Side-chain edits in a nanobody designed against a baseplate J/gp47 family protein

The target is a bacterial baseplate J/gp47 family protein, or possibly one domain of it: DAVRPVGSTFGVFAPVLVTANEAMATTTASGYKHAAIVALVQAAVQSYINGLVIGQTLPYTKLSQLAYGASPAVTNVTGITLNGGTADLTATNQQVIKAGTISVT

The starting nanobody, numbered sequentially along its chain, is: QVQLVESGGGLVRTGGSLRLSCAASGSFLAALPVKWYRQAPGLQREWIATITVEGEAEYASSVEGRFTGSRENEETVYLYLNNLEPEDTAVYYCEVYLRFLKRNYWGQGTQVTVSS

Here is the predicted structure of the unmutated complex.
Amino acid sequence: DAVRPVGSTFGVFAPVLVTANEAMATTTASGYKHAAIVALVQAAVQSYINGLVIGQTLPYTKLSQLAYGASPAVTNVTGITLNGGTADLTATNQQVIKAGTISVT
Amino acid sequence: QVQLVESGGGLVRTGGSLRLSCAASGSFLAALPVKWYRQAPGLQREWIATITVEGEAEYASSVEGRFTGSRENEETVYLYLNNLEPEDTAVYYCEVYLRFLKRNYWGQGTQVTVSS
Repeated sequence: DAVRPVGSTFGVFAPVLVTANEAMATTTASGYKHAAIVALVQAAVQSYINGLVIGQTLPYTKLSQLAYGASPAVTNVTGITLNGGTADLTATNQQVIKAGTISVT
Repeated sequence: QVQLVESGGGLVRTGGSLRLSCAASGSFLAALPVKWYRQAPGLQREWIATITVEGEAEYASSVEGRFTGSRENEETVYLYLNNLEPEDTAVYYCEVYLRFLKRNYWGQGTQVTVSS
């Protein structure tokens, strides 16, 4: 019958989700299909974000590293946003970041 | 959540042919080289073919001239198995390497059985 206080710190609850929406534009080396390279970058960004643990920050500049790391065919990355801006996305010890919309063009 | 799926295996007589397919859960296979392996009962997996992003193929000597890899569309990589022999009986796997995960991924395999 007891109602838990708002902001309970005890481990009986799943962490609160913090959604990361990101956007970026990529360029692709000749000899590669752009759409396939975009798909790899999307997978890389999504995999990294969804692998973050409770309390772990998603640095804004990590997004560019993820794109270049997805394939040697990524030659440039521009227009990167994280939740509409360029600030790092932080999480408290009761929050975990999860991927929302991962937009790569 | 990378998933690869091999299909097209089956039972054929010596001299027969099959077409194996490799597909991925995402639309990225066109950006990656695809390797084919097989594993006969009691043996280690054996590399048999690599199909490059450009669609060129390299083959192990045991299958060269009989097997042909191709990219006929952007979603699926094929391996044509011709003039099959009982020694080709194995589970066949496709494999990719994902740089961002620094690991290889394999499908569940597709069984090829060649009867005499």

All structures here are computed, and every effect on binding is a prediction drawn from them, not a measurement.

The first variant changes L to T at position 32, in the nanobody's CDR1, where the leucine rests against target L40. The result is a large predicted loss, and the binder has no reliable placement. Threonine is shorter and more polar, so it probably cannot maintain the hydrophobic contact between the leucines. The starting design remains the parent sequence.

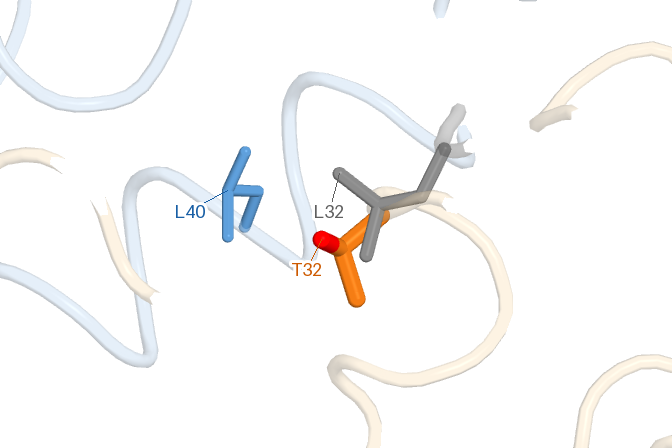
L to T at binder position 32 beside target L40, with the old side chain in gray, the new one in orange and the target in blue. Here and below, any dashes link polar atoms that lie close in one sampled model; the text counts only contacts that most of the models share.

The next variant combines F to M at position 28 with R to H at position 99, in CDR3. Binder F28 lies on target A39 and L40, and R99 on target P72. The modelled interface improves, and both edits enter the parent sequence. M28 keeps the contacts of the phenylalanine, while H99 only grazes target G69 and A70. A flexible methionine may fit the helix surface more easily than a rigid ring, although either edit could be responsible.

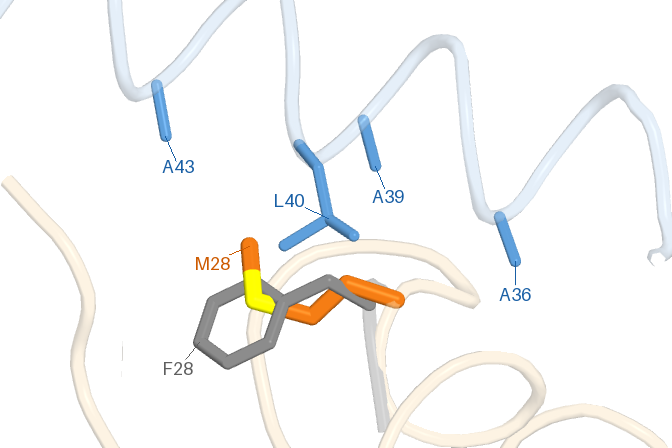
F to M at binder position 28, with target A36, A39, L40 and A43.

F to E at position 100 is paired with L to F at position 101. In the parent sequence, F100 covers target A43, A44 and A70, and L101 just reaches target S47. The modelled interface deteriorates sharply, leaving no dependable pose. Placing a charge against alanines that cannot compensate for its lost water is a likely cause, though the new ring at 101 may contribute.

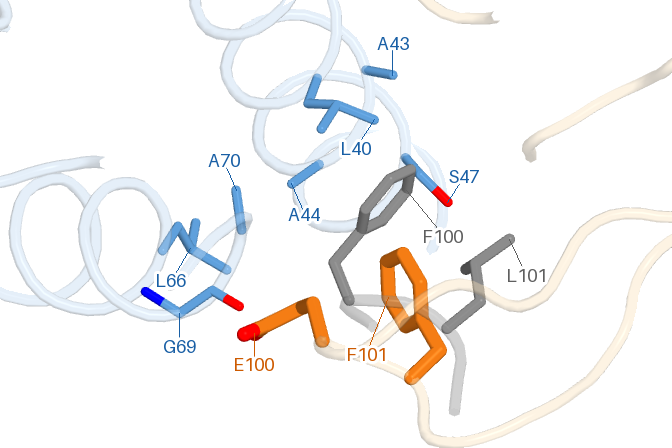
F to E at binder position 100 and L to F at 101, with target A43, A44, S47 and A70.

Another variant carries S to W at position 27 and L to R at position 101. Binder S27 brushes target A35, A36 and A39, and L101 is again in slight contact with target S47. A large predicted loss follows, with no settled binding geometry. Tryptophan may be too bulky so near the helix, and arginine brings charge to a largely nonpolar face, but their effects cannot be separated.

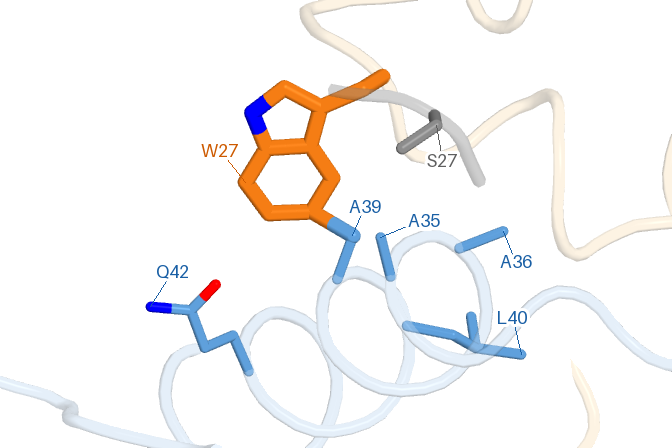
S to W at binder position 27, with target A35, A36 and A39.

L to K at position 32 and F to V at position 100 alter the side chains that meet target L40 and target A43, A44 and A70, respectively. Together they give a large predicted loss, and the model cannot place the binder with confidence. Since threonine at 32 is enough to do the same, lysine is a plausible cause, and the variant says little about valine at 100.

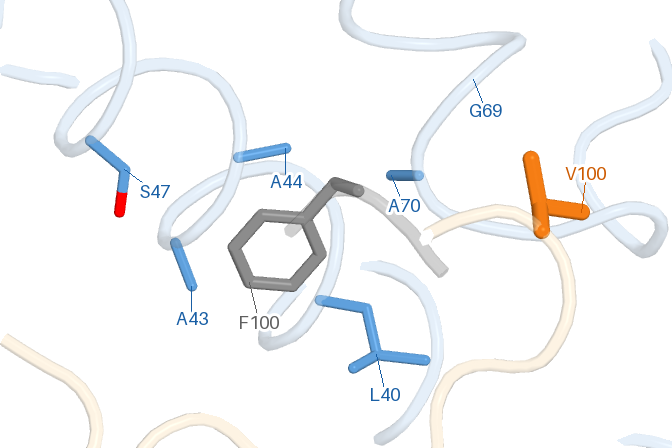
F to V at binder position 100, with the variant laid onto the earlier design's pose near target A43, A44 and A70.

A single edit, L to F at position 98, replaces a CDR3 residue that lightly touches target L40. The modelled interface deteriorates severely, and no reliable pose emerges. Both side chains are hydrophobic, which points to shape: the ring may crowd the target or disturb the binder's own loop.

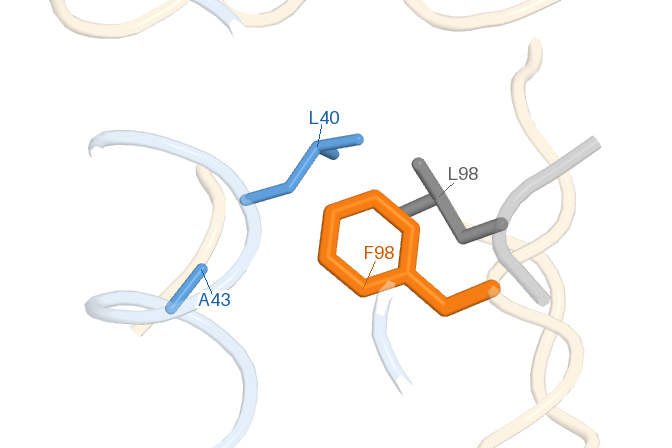
L to F at binder position 98, with target L40 and A43.

M to P at position 28 comes with F to G at position 100. Binder M28 sits on target A39 and L40, and F100 on target A43, A44 and A70. The predicted loss is large, and the binder's position becomes uncertain. Both edits remove nonpolar surface and change backbone freedom, proline restricting it and glycine increasing it, so either could unsettle the complex.

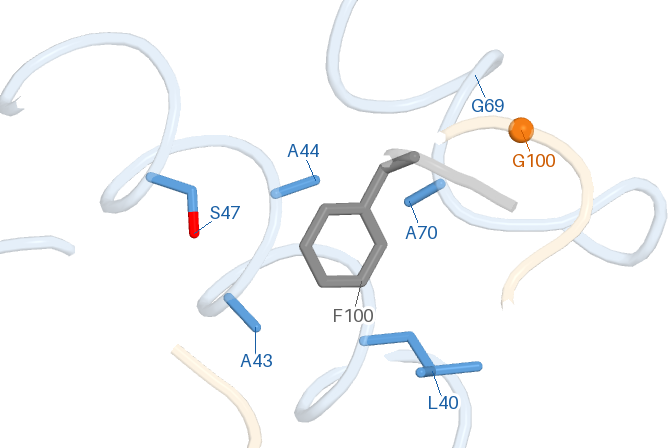
F to G at binder position 100, with the variant laid onto the earlier design's pose near target A43, A44 and A70.

Within CDR1, S to L at position 27 is combined with A to Y at position 31. The serine skims target A35, A36 and A39, and the alanine rests on target A36. This pair brings a large predicted loss and no trustworthy pose. The loop probably lies too close to the helix to accommodate one or both of the larger side chains.

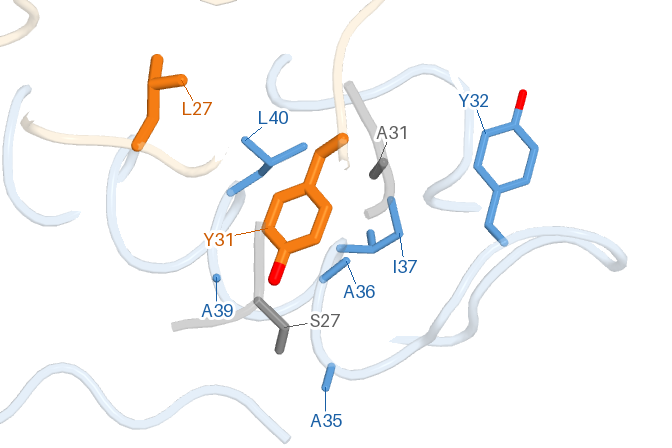
A to Y at binder position 31 and S to L at 27, with target A35, A36 and A39.

S to P at position 27 is then made alone, again replacing the serine that skims target A35, A36 and A39. It yields a predicted gain and is carried into the parent sequence. P27 now packs against the same alanines. Its compact nonpolar ring appears to suit the shallow surface of their methyl groups, and it may also steady CDR1.

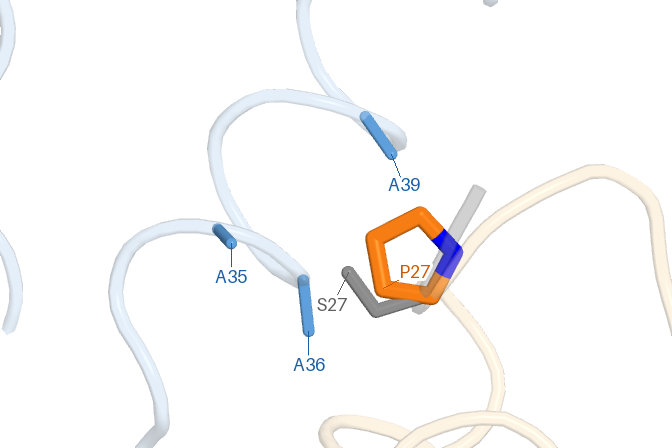
S to P at binder position 27, with target A35, A36 and A39.

The following variant has V to I at position 53, in CDR2, and F to V at position 100. Binder V53 has no consistent target contact in the parent sequence, while F100 lies on target A43, A44 and A70. The modelled interface improves, and both edits are retained. I53 also lacks a consistent contact, but V100 now meets target L66, G69 and A70. Binder M28 additionally reaches target A43, and binder A31 and L98 settle against target L40. The smaller residue at 100 may let the loops sit closer, although an indirect contribution from I53 cannot be excluded.

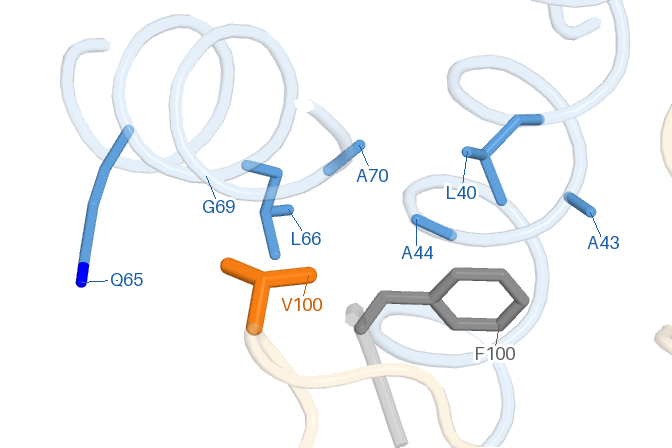
F to V at binder position 100, with target A43, A44, L66, G69 and A70.

P to I at position 27 is tested with Y to W at position 105. The proline sits on target A35, A36 and A39, and the CDR3 tyrosine has marginal contact with target S47. The outcome is a large predicted loss. W105 packs against S47, but I27 lies farther along the helix, on target L40 and A43, and binder M28 loses its contacts with those residues. CDR1 seems to have slipped out of register, although either edit could drive the shift.

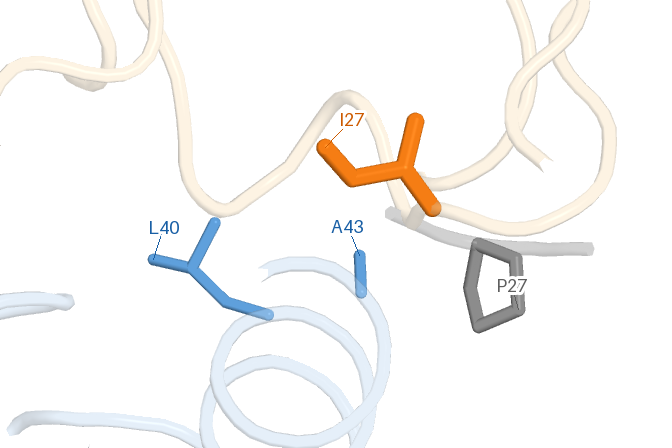
P to I at binder position 27, with the old binder laid onto the new pose near target L40 and A43.

In CDR3, L to Y at position 101 accompanies Y to K at position 105. By now binder L101 rests on target Y48, while Y105 grazes target S47. The modelled interface deteriorates markedly. Y101 packs against S47 and hydrogen-bonds to it, and K105 finds no lasting partner. Binder Q1 gains a backbone hydrogen bond to S47, and binder I53 and H99 reach target Y32 and P72, respectively. However, binder M28 leaves target A43, and A31 and L98 leave target L40. The new contacts apparently do not make up for the lost hydrophobic packing.

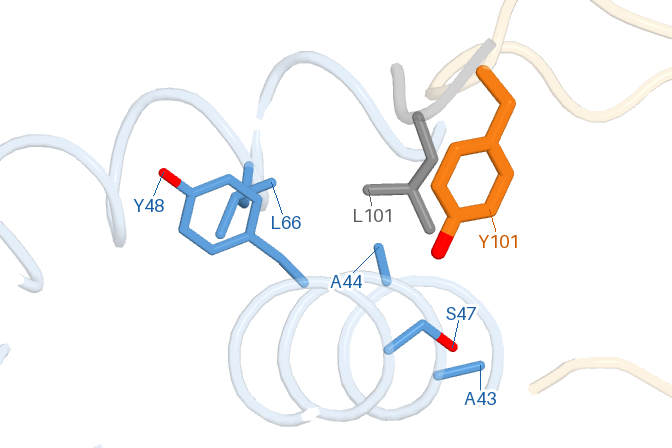
L to Y at binder position 101, with target S47 and Y48.

P to W at position 27, on its own, replaces the ring that lies on target A35, A36 and A39. There is a large predicted loss, with no well-defined pose. The isolated edit supports the idea that this site has little room for a large side chain, though losing proline's rigidity may also matter.

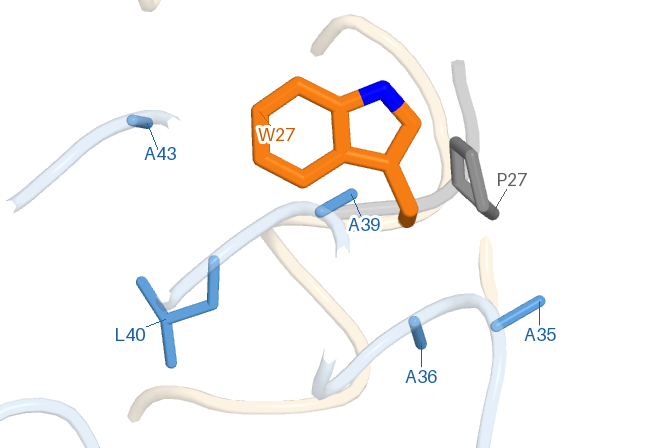
P to W at binder position 27, with target A35, A36, A39 and L40.

P to S at position 27 and V to F at position 100 restore the starting residues where the binder meets target A35, A36 and A39 and target L66, G69 and A70. Relative to the parent sequence, the predicted loss is large. S27 again only brushes its alanines, F100 returns to target A43, A44 and A70, and the added contacts of binder M28, A31 and L98 disappear. Because I53 is still present, it is evidently not sufficient to hold that closer packing.

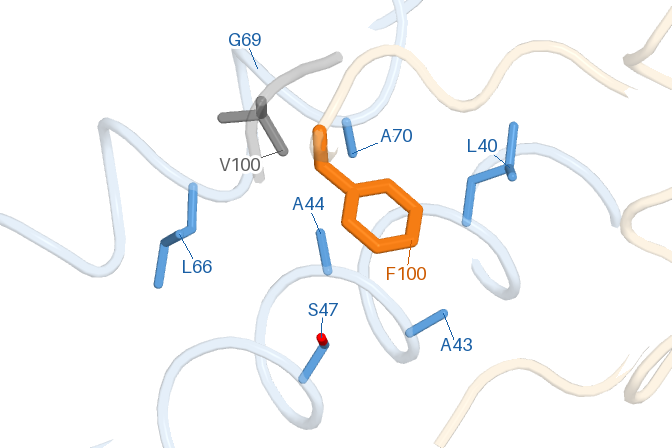
V to F at binder position 100, with target A43, A44, L66, G69 and A70.

V to L at position 100 lengthens the side chain that touches target L66, G69 and A70. The modelled interface deteriorates substantially. L100 keeps L66 and G69 but loses A70, while binder V2 gains contact with target A43. Hydrophobicity alone thus seems insufficient here, and valine's short shape, branched next to the backbone, probably fits better.

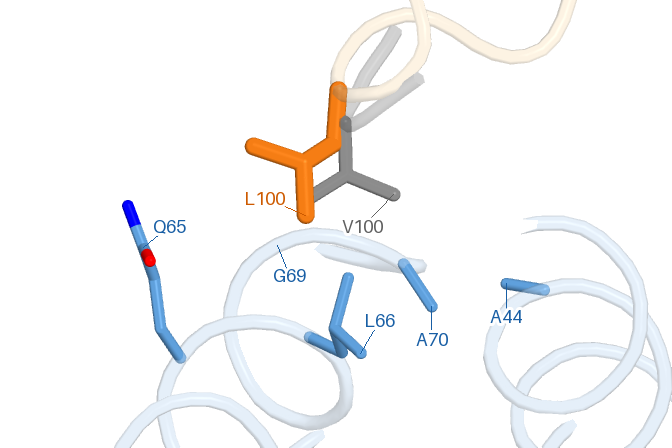
V to L at binder position 100, with target L66, G69 and A70.

L to P at position 32 is joined by L to F at position 98. Both leucines contact target L40, and L98 also lies on target A44. The variant shows a large predicted loss and cannot be positioned reliably. This agrees with the earlier edits at each site and suggests that leucine's shape matters around L40, without showing which edit costs more.

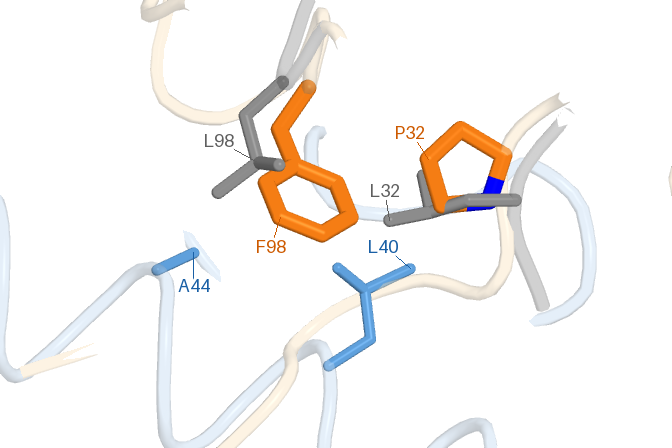
L to F at binder position 98 and L to P at 32, with the variant laid onto the earlier design's pose near target L40 and A44.

V to I at position 100 is paired with L to I at position 101. The valine meets target L66, G69 and A70, and the leucine meets target Y48. This gives a predicted loss, though a more moderate one. The isoleucines keep the same partners, and binder Y105 gains a hydrogen bond to target S47, so the contacts do not explain the decline.

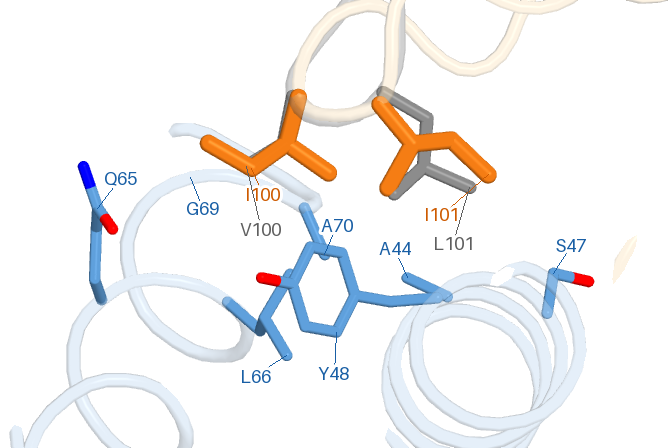
V to I at binder position 100 and L to I at 101, with target Y48, L66, G69 and A70.

The best design overall carries S to P at position 27, F to M at 28, V to I at 53, R to H at 99 and F to V at 100. It shows a large predicted gain over the start, with a confidently modelled interface, and its sequence is: QVQLVESGGGLVRTGGSLRLSCAASGPMLAALPVKWYRQAPGLQREWIATITIEGEAEYASSVEGRFTGSRENEETVYLYLNNLEPEDTAVYYCEVYLHVLKRNYWGQGTQVTVSS

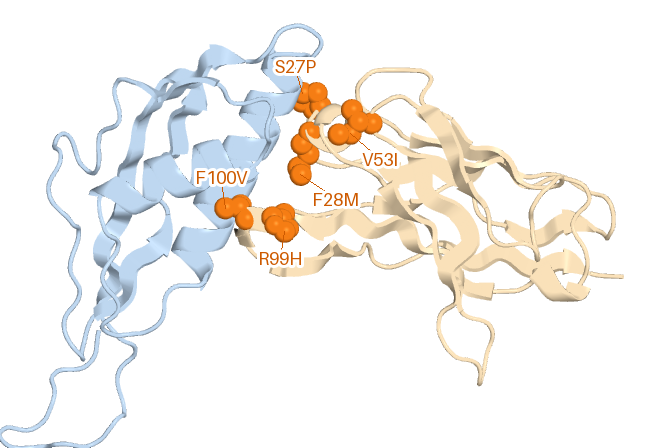
The final complex, with the target in pale blue, the binder in pale orange and the side chains that differ from the start as orange spheres.

On this alanine-rich helical surface, the predictions favor closely fitting nonpolar side chains of modest size. Target L40 is central, surrounded by binder M28, A31, L32 and L98. Leucine is preferred at 32 and 98, while methionine at 28 and alanine at 31 belong to the best model without having been tested in isolation. Proline at 27 suits target A35, A36 and A39, valine at 100 suits target L66, G69 and A70, and leucine at 101 covers target Y48. Framework residues add to these contacts, with binder Q1 making a backbone hydrogen bond to target Q46 and binder E74 lying against target K33.

The predictions argue against tryptophan at 27, threonine at 32, phenylalanine at 98 and leucine at 100, each of which is unfavorable alone. Combined edits also suggest avoiding bulk at 31, charge at 32, 100 or 101, and hydrogen bonds gained at the expense of packing around target L40.